# Nanobody swaps against an MCM C-terminal domain

The target is the C-terminal domain of a minichromosome maintenance (MCM) protein from a Desulfurococcaceae archaeon. MCM proteins form the helicase that unwinds DNA for replication. The binder is a nanobody, a single antibody domain that reaches its target through three loops, CDR1 to CDR3. Every structure and every outcome below is computed by a prediction model; none has been measured in an assay.

Target sequence: MGELENFLSLRPQARARYLTILKLLINPLRWSEVRAGVSVKLKREVSDKQLTHYLKELIDYGLIEKPITST

Starting nanobody: QVQLQESGGGLVQAGGSLRLSCAASGGIDSTNAIGWFRQAPGKEREFVAASSGRGGITYYADSVRGRFTISRDNAKNTVYLEMNSLKPEDTAVYYCAATGRFYLIGRFEQYIDFWGQGTQVTVSS

Here is the predicted structure of the unmutated complex.
Amino acid sequence: MGELENFLSLRPQARARYLTILKLLINPLRWSEVRAGVSVKLKREVSDKQLTHYLKELIDYGLIEKPITST
Amino acid sequence: QVQLQESGGGLVQAGGSLRLSCAASGGIDSTNAIGWFRQAPGKEREFVAASSGRGGITYYADSVRGRFTISRDNAKNTVYLEMNSLKPEDTAVYYCAATGRFYLIGRFEQYIDFWGQGTQVTVSS
């Protein structure tokens, strides 16, 4: 609880975007599913590059876990 | 190419201890969460414990809390399950597990894509 508010307080301009991503991840999702959900909720506000950045920030802070990347 | 290999299982007396190892490779590294599940004969596979990829947060099923400890050696890309105060009901095949999905911290158990072959733990009374 406090960790989420600490994270968001440092990133006030993107608060709604982070909360949208976290709500989508109530069920675990692959990248393409996250992208699709963000497009429905936020339309054209978030580019793929921005989405990748937001996911990385959430991972680095410890709010979500990184998927295994198959190559 | 993704590989999870468990080891360290065996026969132990009730009250005893074992340490299981899960060696990870092929696209799994210290930034990925790894967990343990177990399956007793005639039962469904159940969650035991998980270690977050950032190395700080651990999760335990209620049935093992206080008795089992999950830990991680990032240099070896290996996750350990230290099992103490073992009971006959802990008898099961123990599986290492990982996922290819994004998920909220603490929600490891619902969508596992990758499993090891398992290691048998037998606790005699």
């Amino acid at each position: 609880m406090g960790e989420l508010e600490n994270f968001l307080s440092l990133r006030p301009q993107a608060r709604a975007r982070y909360l949208t991503i976290l709500k989508l991840l109530i069920n675990p999702l692959r990248w393409s599913e996250v992208r699709a959900g963000v497009s429905v909720k936020l339309k054209r506000e978030v580019s793929d590059k921005q989405l990748t950045h937001y996911l990385k920030e959430l991972i680095d802070y410890g709010l979500i876990e990184k998927p295994i990347t198959s190559t | 190419q993704v590989q999870l290999q468990e080891s360290g299982g065996g026969l132990v007396q009730a009250g005893g201890s074992l340490r299981l190892s899960c060696a990870a490779s092929g696209g799994i590294d210290s930034t990925n969460a790894i967990g343990w599940f177990r399956q007793a004969p005639g039962k469904e596979r159940e969650f035991v414990a998980a270690s977050s990829g950032r190395g700080g947060i651990t999760y335990y099923a209620d049935s093992v809390r206080g008795r089992f400890t999950i830990s991680r050696d990032n240099a070896k890309n290996t996750v350990y399950l230290e099992m103490n105060s073992l009971k006959p009901e802990d008898t099961a095949v123990y599986y290492c597990a990982a996922t290819g999905r994004f998920y909220l911290i603490g929600r490891f158990e619902q969508y596992i894509d990758f499993w090891g072959q398992g290691t048998q733990v037998t606790v005699s009374s």

Residues are numbered sequentially along each chain. The chemical problem is a mixed surface. The target offers a greasy pocket lined by Leu25, Trp31, Leu55 and Ile59, with Leu22 and Ile26 close by. Around it lie charges of both signs: Glu3, Arg30, Glu33, Asp60, Glu65 and Lys66. A loop from Gly62 to Thr71 exposes backbone that a binder can pair with. In the starting model, the nanobody's CDR3 puts Phe102 into the pocket and pairs its backbone with Leu29, Leu63, Glu65 and Ile68. CDR1 and CDR2 work around Asp60, Glu65, Lys66 and Ile68. Each design below is compared with the incumbent, the best design so far.

1. The effect of Ser52Lys on binding is predicted to be negative. Ser52 sits in CDR2 and only grazes the target's Glu65. Lysine could in principle pair with that acid, but the model doesn't settle on a pose that shows it doing so. The longer side chain may simply be too large for this spot. The starting design remains the incumbent.

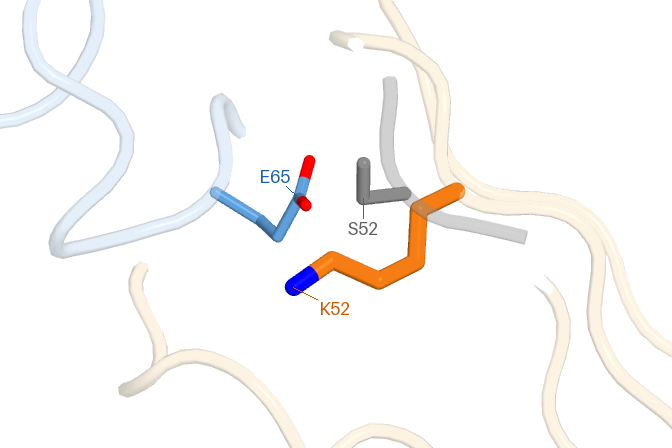
Ser52Lys beside the target's Glu65, with the old side chain in gray, the new one in orange and the target in blue. Dashes in these pictures mark polar contacts in a single prediction; the text follows the consensus of the predictions, so the two can differ.

2. Versus the incumbent, the Ser52Val variant is probably a much weaker binder. The position is the same, and so is the neighbor, Glu65. Valine brings bulk without polarity, which is a poor match for an acid, and that may be why the predicted loss is large. The variant's own contacts are not resolved well enough to test the idea. The incumbent stays.

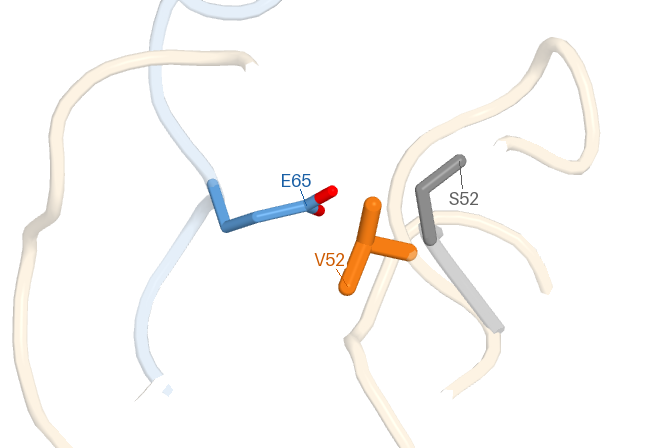
Ser52Val near the target's Glu65, with the variant laid onto the earlier design's pose.

3. The modeled complex suggests that Ser52Gln loosens binding to the target. Glutamine is polar and uncharged, so it avoids both the charge of lysine and the greasiness of valine, yet it is still larger than serine. Size is thus one plausible explanation, though again no dependable placement emerges for the new side chain. The incumbent is unchanged.

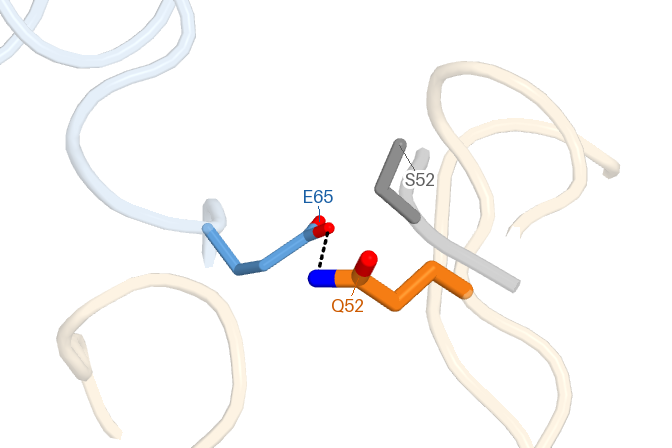
Ser52Gln near the target's Glu65.

4. Arg101Gly, applied to this binder, is predicted to yield a far looser binder of the target. In the incumbent, CDR3 residue Arg101 lies against Pro28 and Leu29, although it also sits near the like-charged Arg30 of the target. Glycine relieves that repulsion but has no side chain to cover the surface, and the lost cover probably matters more. The swap is not kept.

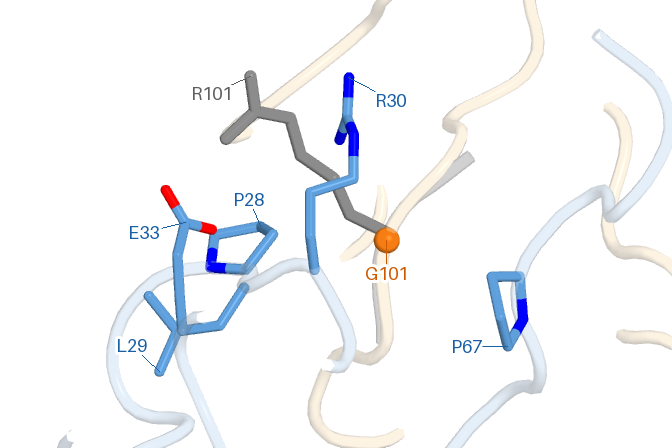
Arg101Gly near the target's Pro28, Leu29 and Arg30.

5. Ile28Leu: no real change in predicted binding. This CDR1 residue rests on the target's Ile68 before and after, and leucine is likely an even trade for isoleucine, being equally greasy and equal in size. Elsewhere, the binder's Glu109 picks up contact with Pro28 while Arg54 loses its packing on Asp60. With no gain, the swap isn't carried forward.

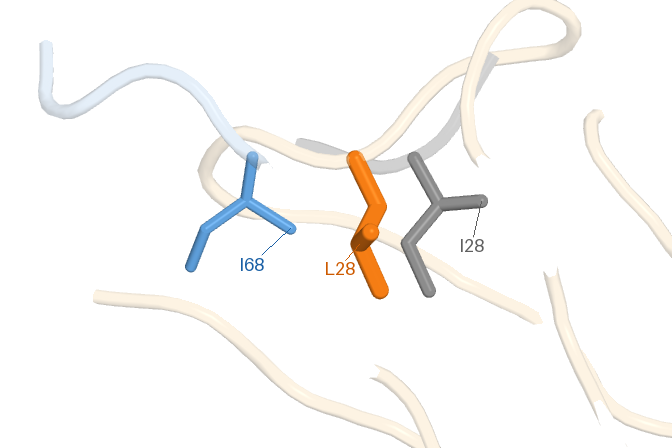
Ile28Leu against the target's Ile68.

6. The effect of Ala98Pro on binding is predicted to be strongly negative. Ala98, at the start of CDR3, touches Ile68, and its neighbor Thr99 pairs backbone to backbone with that same target residue. Proline stiffens the chain and may disturb this pairing, but the variant's pose is too uncertain to confirm it. The incumbent holds.

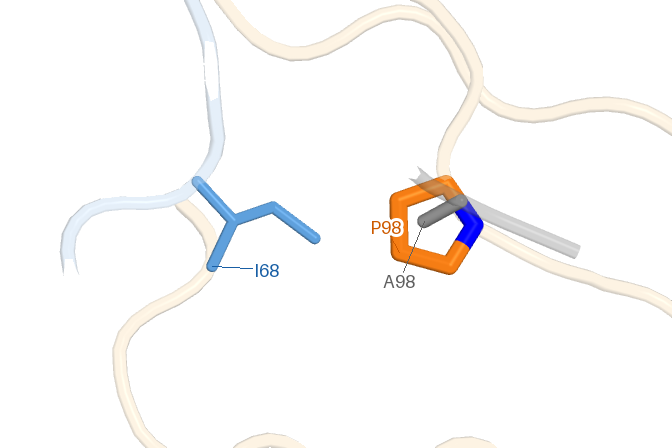
Ala98Pro near the target's Ile68, with the variant laid onto the earlier design's pose.

7. Versus the incumbent, the variant combining Gly27Phe, Arg101Met and Phe114Ser is probably a far weaker binder. Gly27 in CDR1 brushes Ile68 and Thr69, Arg101 covers Pro28 and Leu29, and Phe114 in CDR3 rests on Ile68. Serine in place of Phe114 gives up greasy surface over Ile68, which may contribute, but the three swaps came together and can't be told apart. None is kept.

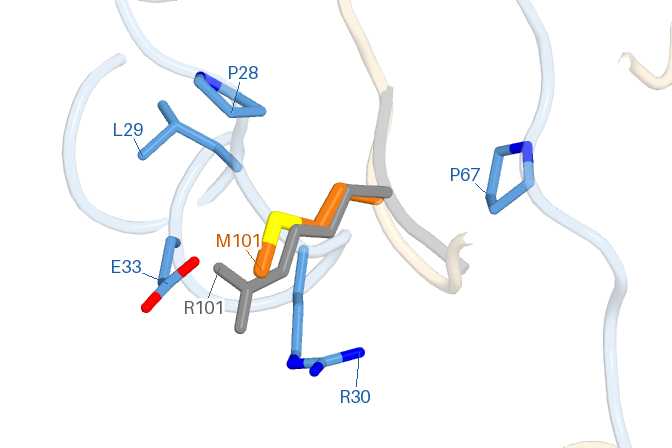
Arg101Met, one of the three swaps, near the target's Pro28, Leu29 and Arg30.

8. The modeled complex suggests that Gly100Val loosens binding to the target. Gly100 lies in CDR3 and makes only light contact with Arg30, Pro67 and Ile68. Valine would add greasy surface there, but it branches right beside the backbone and may strain a shape that glycine adopts easily. The new contacts are not reliably modeled, so this remains a guess. The incumbent stays.

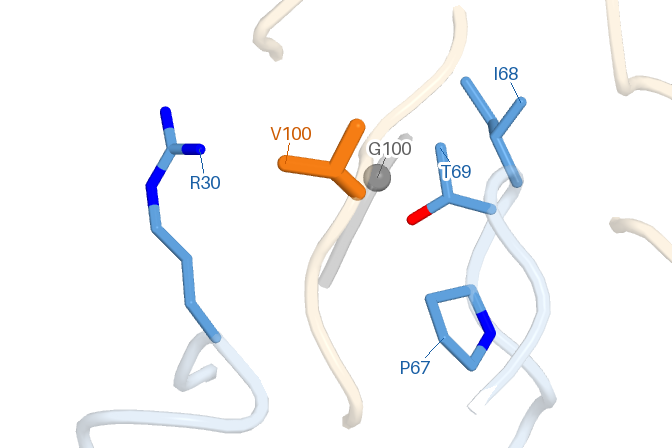
Gly100Val near the target's Arg30, Pro67 and Ile68.

9. Phe102Arg, applied to this binder, is predicted to yield a much looser binder of the target. Phe102 is the CDR3 residue that fills the pocket, touching Leu25, Arg30, Trp31, Leu55, Ile59 and Pro67, while its backbone pairs with Leu29. Arginine would carry a positive charge into those greasy surroundings, a likely reason for the large loss. The swap is dropped.

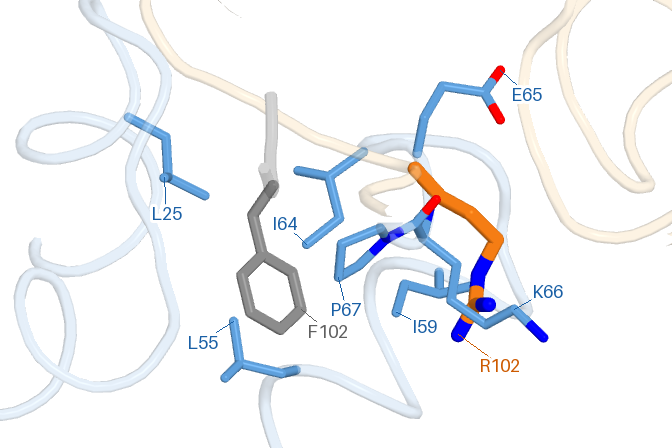
Phe102Arg near the target's Leu25, Leu55 and Ile59, with the variant laid onto the earlier design's pose.

10. Tyr111Arg: a better binder, by prediction. Tyr111 sits late in CDR3 and packs against Pro28 of the target; Arg111 does the same, and the binder's Glu109 now touches that proline too. This small addition hardly accounts for the gain, and the contacts offer no fuller explanation. Arg111 is carried forward, and this design becomes the incumbent.

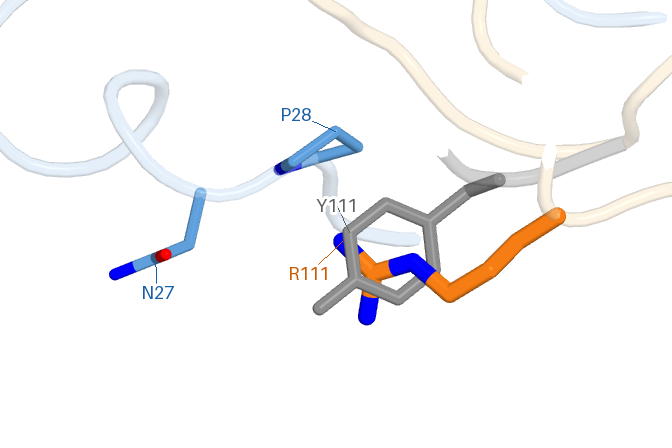
Tyr111Arg near the target's Asn27 and Pro28.

11. The effect of Leu104Phe on binding is predicted to be positive. Leu104 in CDR3 packs on Leu22, Leu25 and Ile26. Phe104 keeps all three and adds Ile64, which Phe102 now reaches as well. The larger greasy contact probably outweighs what goes missing: a salt bridge from the binder's Arg101 to Glu33, and packing by Ile105 on Gly62 and Glu65. Phe104 joins Arg111 in the new incumbent.

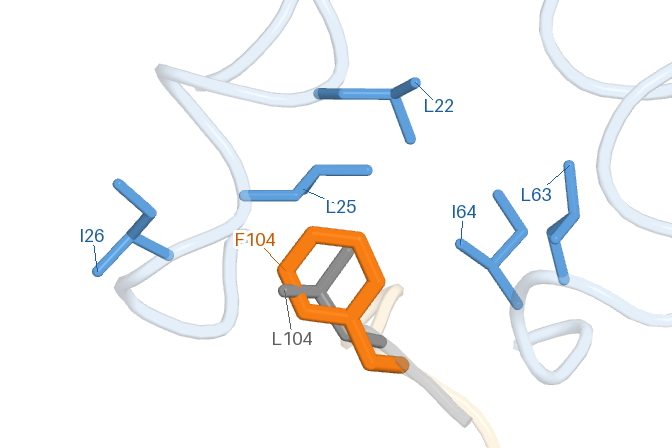
Leu104Phe against the target's Leu22, Leu25, Ile26 and Ile64.

12. Versus the incumbent, the Gly53Ala variant is probably the weaker binder. Gly53 in CDR2 uses its backbone to hydrogen-bond Glu65, and Ala53 still does. What disappears is in CDR1, where Asp29 no longer forms its salt bridge with the target's Lys66. That lost charge pairing may explain the result, although the contacts don't show how the swap causes it. Gly53 stays.

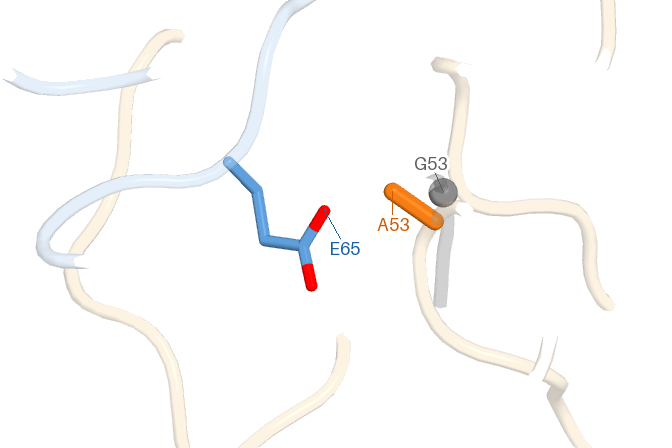
Gly53Ala near the target's Glu65.

13. The modeled complex suggests that Gly55Arg tightens binding to the target. Gly55 in CDR2 has no steady contact with the target. Arg55 forms a salt bridge with Glu3, and its side chain also packs on Gly62 and hydrogen-bonds to that residue's backbone. An opposite charge within reach of Glu3 is the likely benefit. Arg55 is carried forward in a new incumbent.

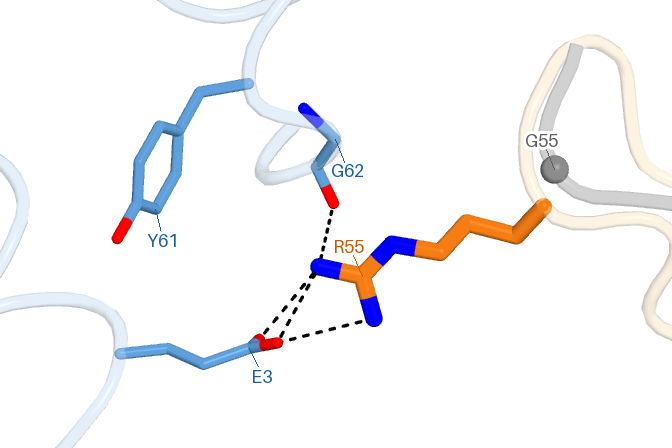
Gly55Arg near the target's Glu3 and Gly62.

14. Arg101Trp, Tyr103Met and Arg111Ile, applied together to this binder, are predicted to yield a looser binder of the target. All three new CDR3 side chains keep the packing of the old ones: Trp101 on Pro28, Leu29 and Arg30, Met103 on Pro28 and Glu65, and Ile111 on Pro28. Position 103 also keeps its backbone pairing with Glu65. The losses lie elsewhere, as the side chains of Asn32 and Arg55 give up hydrogen bonds to the backbone of Pro67 and Gly62. Those missing polar ties may matter, but no single swap can be blamed. The incumbent stands.

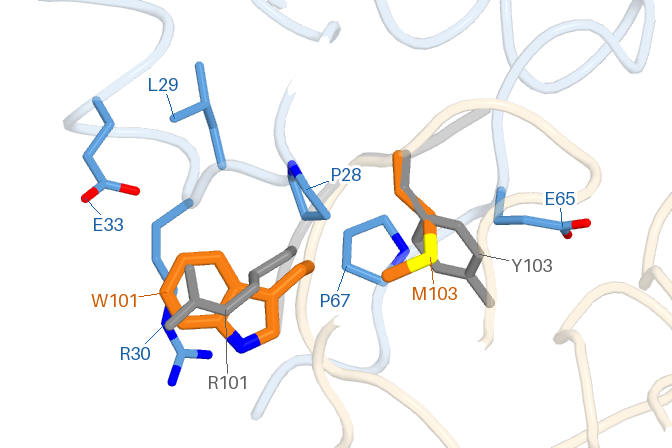
Arg101Trp and Tyr103Met near the target's Pro28, Leu29, Arg30 and Glu65.

15. Thr31Ser, Phe104Leu and Glu109Pro together: a much worse binder, by prediction. Ser31 in CDR1 keeps the hydrogen bond to Lys66, and Pro109 still touches Pro28. Leu104 gives up Ile64, Phe102 loses it too, and Arg111 comes away from Pro28. A salt bridge from Arg101 to Glu33 and a hydrogen bond from Ser52 to Glu65 appear without rescuing the design. Proline may stiffen CDR3 unfavorably, though the shared change leaves that unproven. Nothing is carried forward.

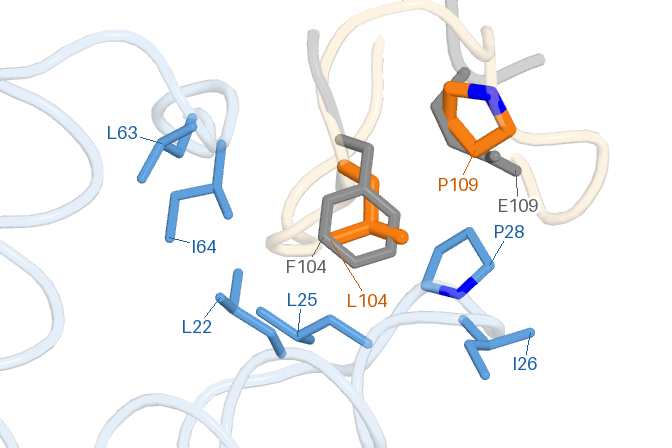
Phe104Leu and Glu109Pro near the target's Leu22, Leu25, Ile26, Pro28 and Ile64.

16. The effect of Gly100Phe, Phe104Leu and Ile105Ala together on binding is predicted to be positive. Phe100 packs on Arg30, Ile68 and Ser70, where glycine made only light contact. Leu104 keeps Leu22, Leu25 and Ile26 but loses Ile64. Ala105 still pairs its backbone with Leu63 and packs on it, though not on Glu65. Gly27 gains backbone pairing with Thr69, while Arg55 loses its hydrogen bond to Gly62. The new aromatic surface at position 100 may drive the gain, but the trio can't be separated. All three swaps enter the new incumbent, alongside Arg55 and Arg111.

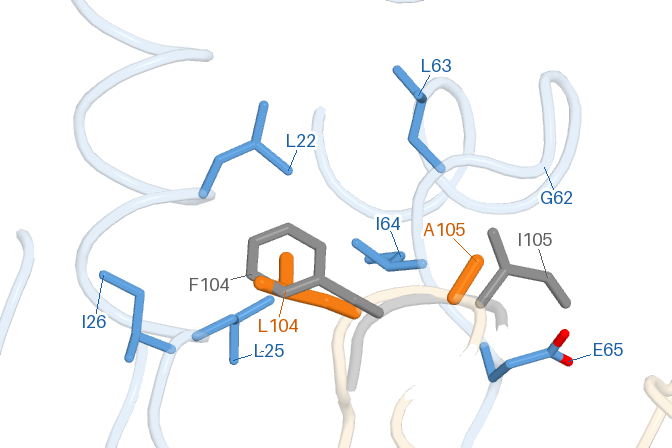
Phe104Leu and Ile105Ala near the target's Leu22, Leu25, Ile26, Leu63 and Ile64.

17. Versus the incumbent, the Ser52Ile variant is probably a far weaker binder. Ile52 packs on Glu65, which serine barely reaches, but its neighbors pay for it: Ala33 loses its packing on Glu65, Gly53 its backbone hydrogen bond to Glu65, and Arg54 its packing on Asp60. A bulky, greasy side chain probably crowds this polar corner. Ser52 stays.

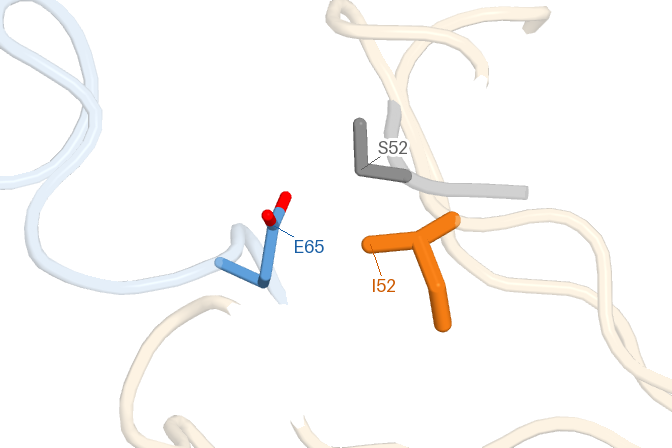
Ser52Ile against the target's Glu65.

The best design overall is therefore the one from paragraph 16. It differs from the starting nanobody by Gly55Arg, Gly100Phe, Ile105Ala and Tyr111Arg, with position 104 back to leucine, and it is predicted to bind far better than the start.

Final nanobody: QVQLQESGGGLVQAGGSLRLSCAASGGIDSTNAIGWFRQAPGKEREFVAASSGRRGITYYADSVRGRFTISRDNAKNTVYLEMNSLKPEDTAVYYCAATFRFYLAGRFEQRIDFWGQGTQVTVSS

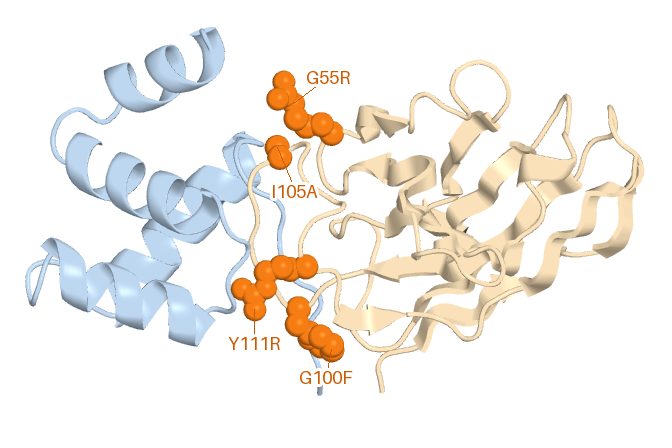
The whole final complex, with the target in pale blue, the binder in pale orange and the side chains that differ from the start as orange spheres.

What the predictions favor against this target is a greasy CDR3 core framed by well-placed polar contacts. Position 102 carries the pocket and calls for a large aromatic side chain; a charged one there is predicted to be very costly. Position 104 should be greasy. Phenylalanine beats leucine when swapped alone, yet leucine also serves in the best design, so the choice seems to depend on its surroundings. Position 101 needs a side chain that covers Pro28 and Leu29, and arginine is the best seen, with glycine a poor substitute.

At position 55, arginine suits the acidic Glu3. At position 111, arginine is favored over tyrosine, for reasons the contacts leave open. Position 100 accepts phenylalanine in a combination but not valine alone, so bulk there is worth testing with care. Position 28 takes isoleucine or leucine equally well over Ile68.

Around Glu65, small is safer: Ser52 outdoes lysine, glutamine, valine and isoleucine, with the greasy pair faring worst, and Gly53 outdoes alanine. Proline is best avoided at position 98, and is suspect at 109, where it was only seen alongside other swaps. Throughout, the backbone pairing of CDR3 with Leu29, Leu63, Glu65 and Ile68 looks worth protecting.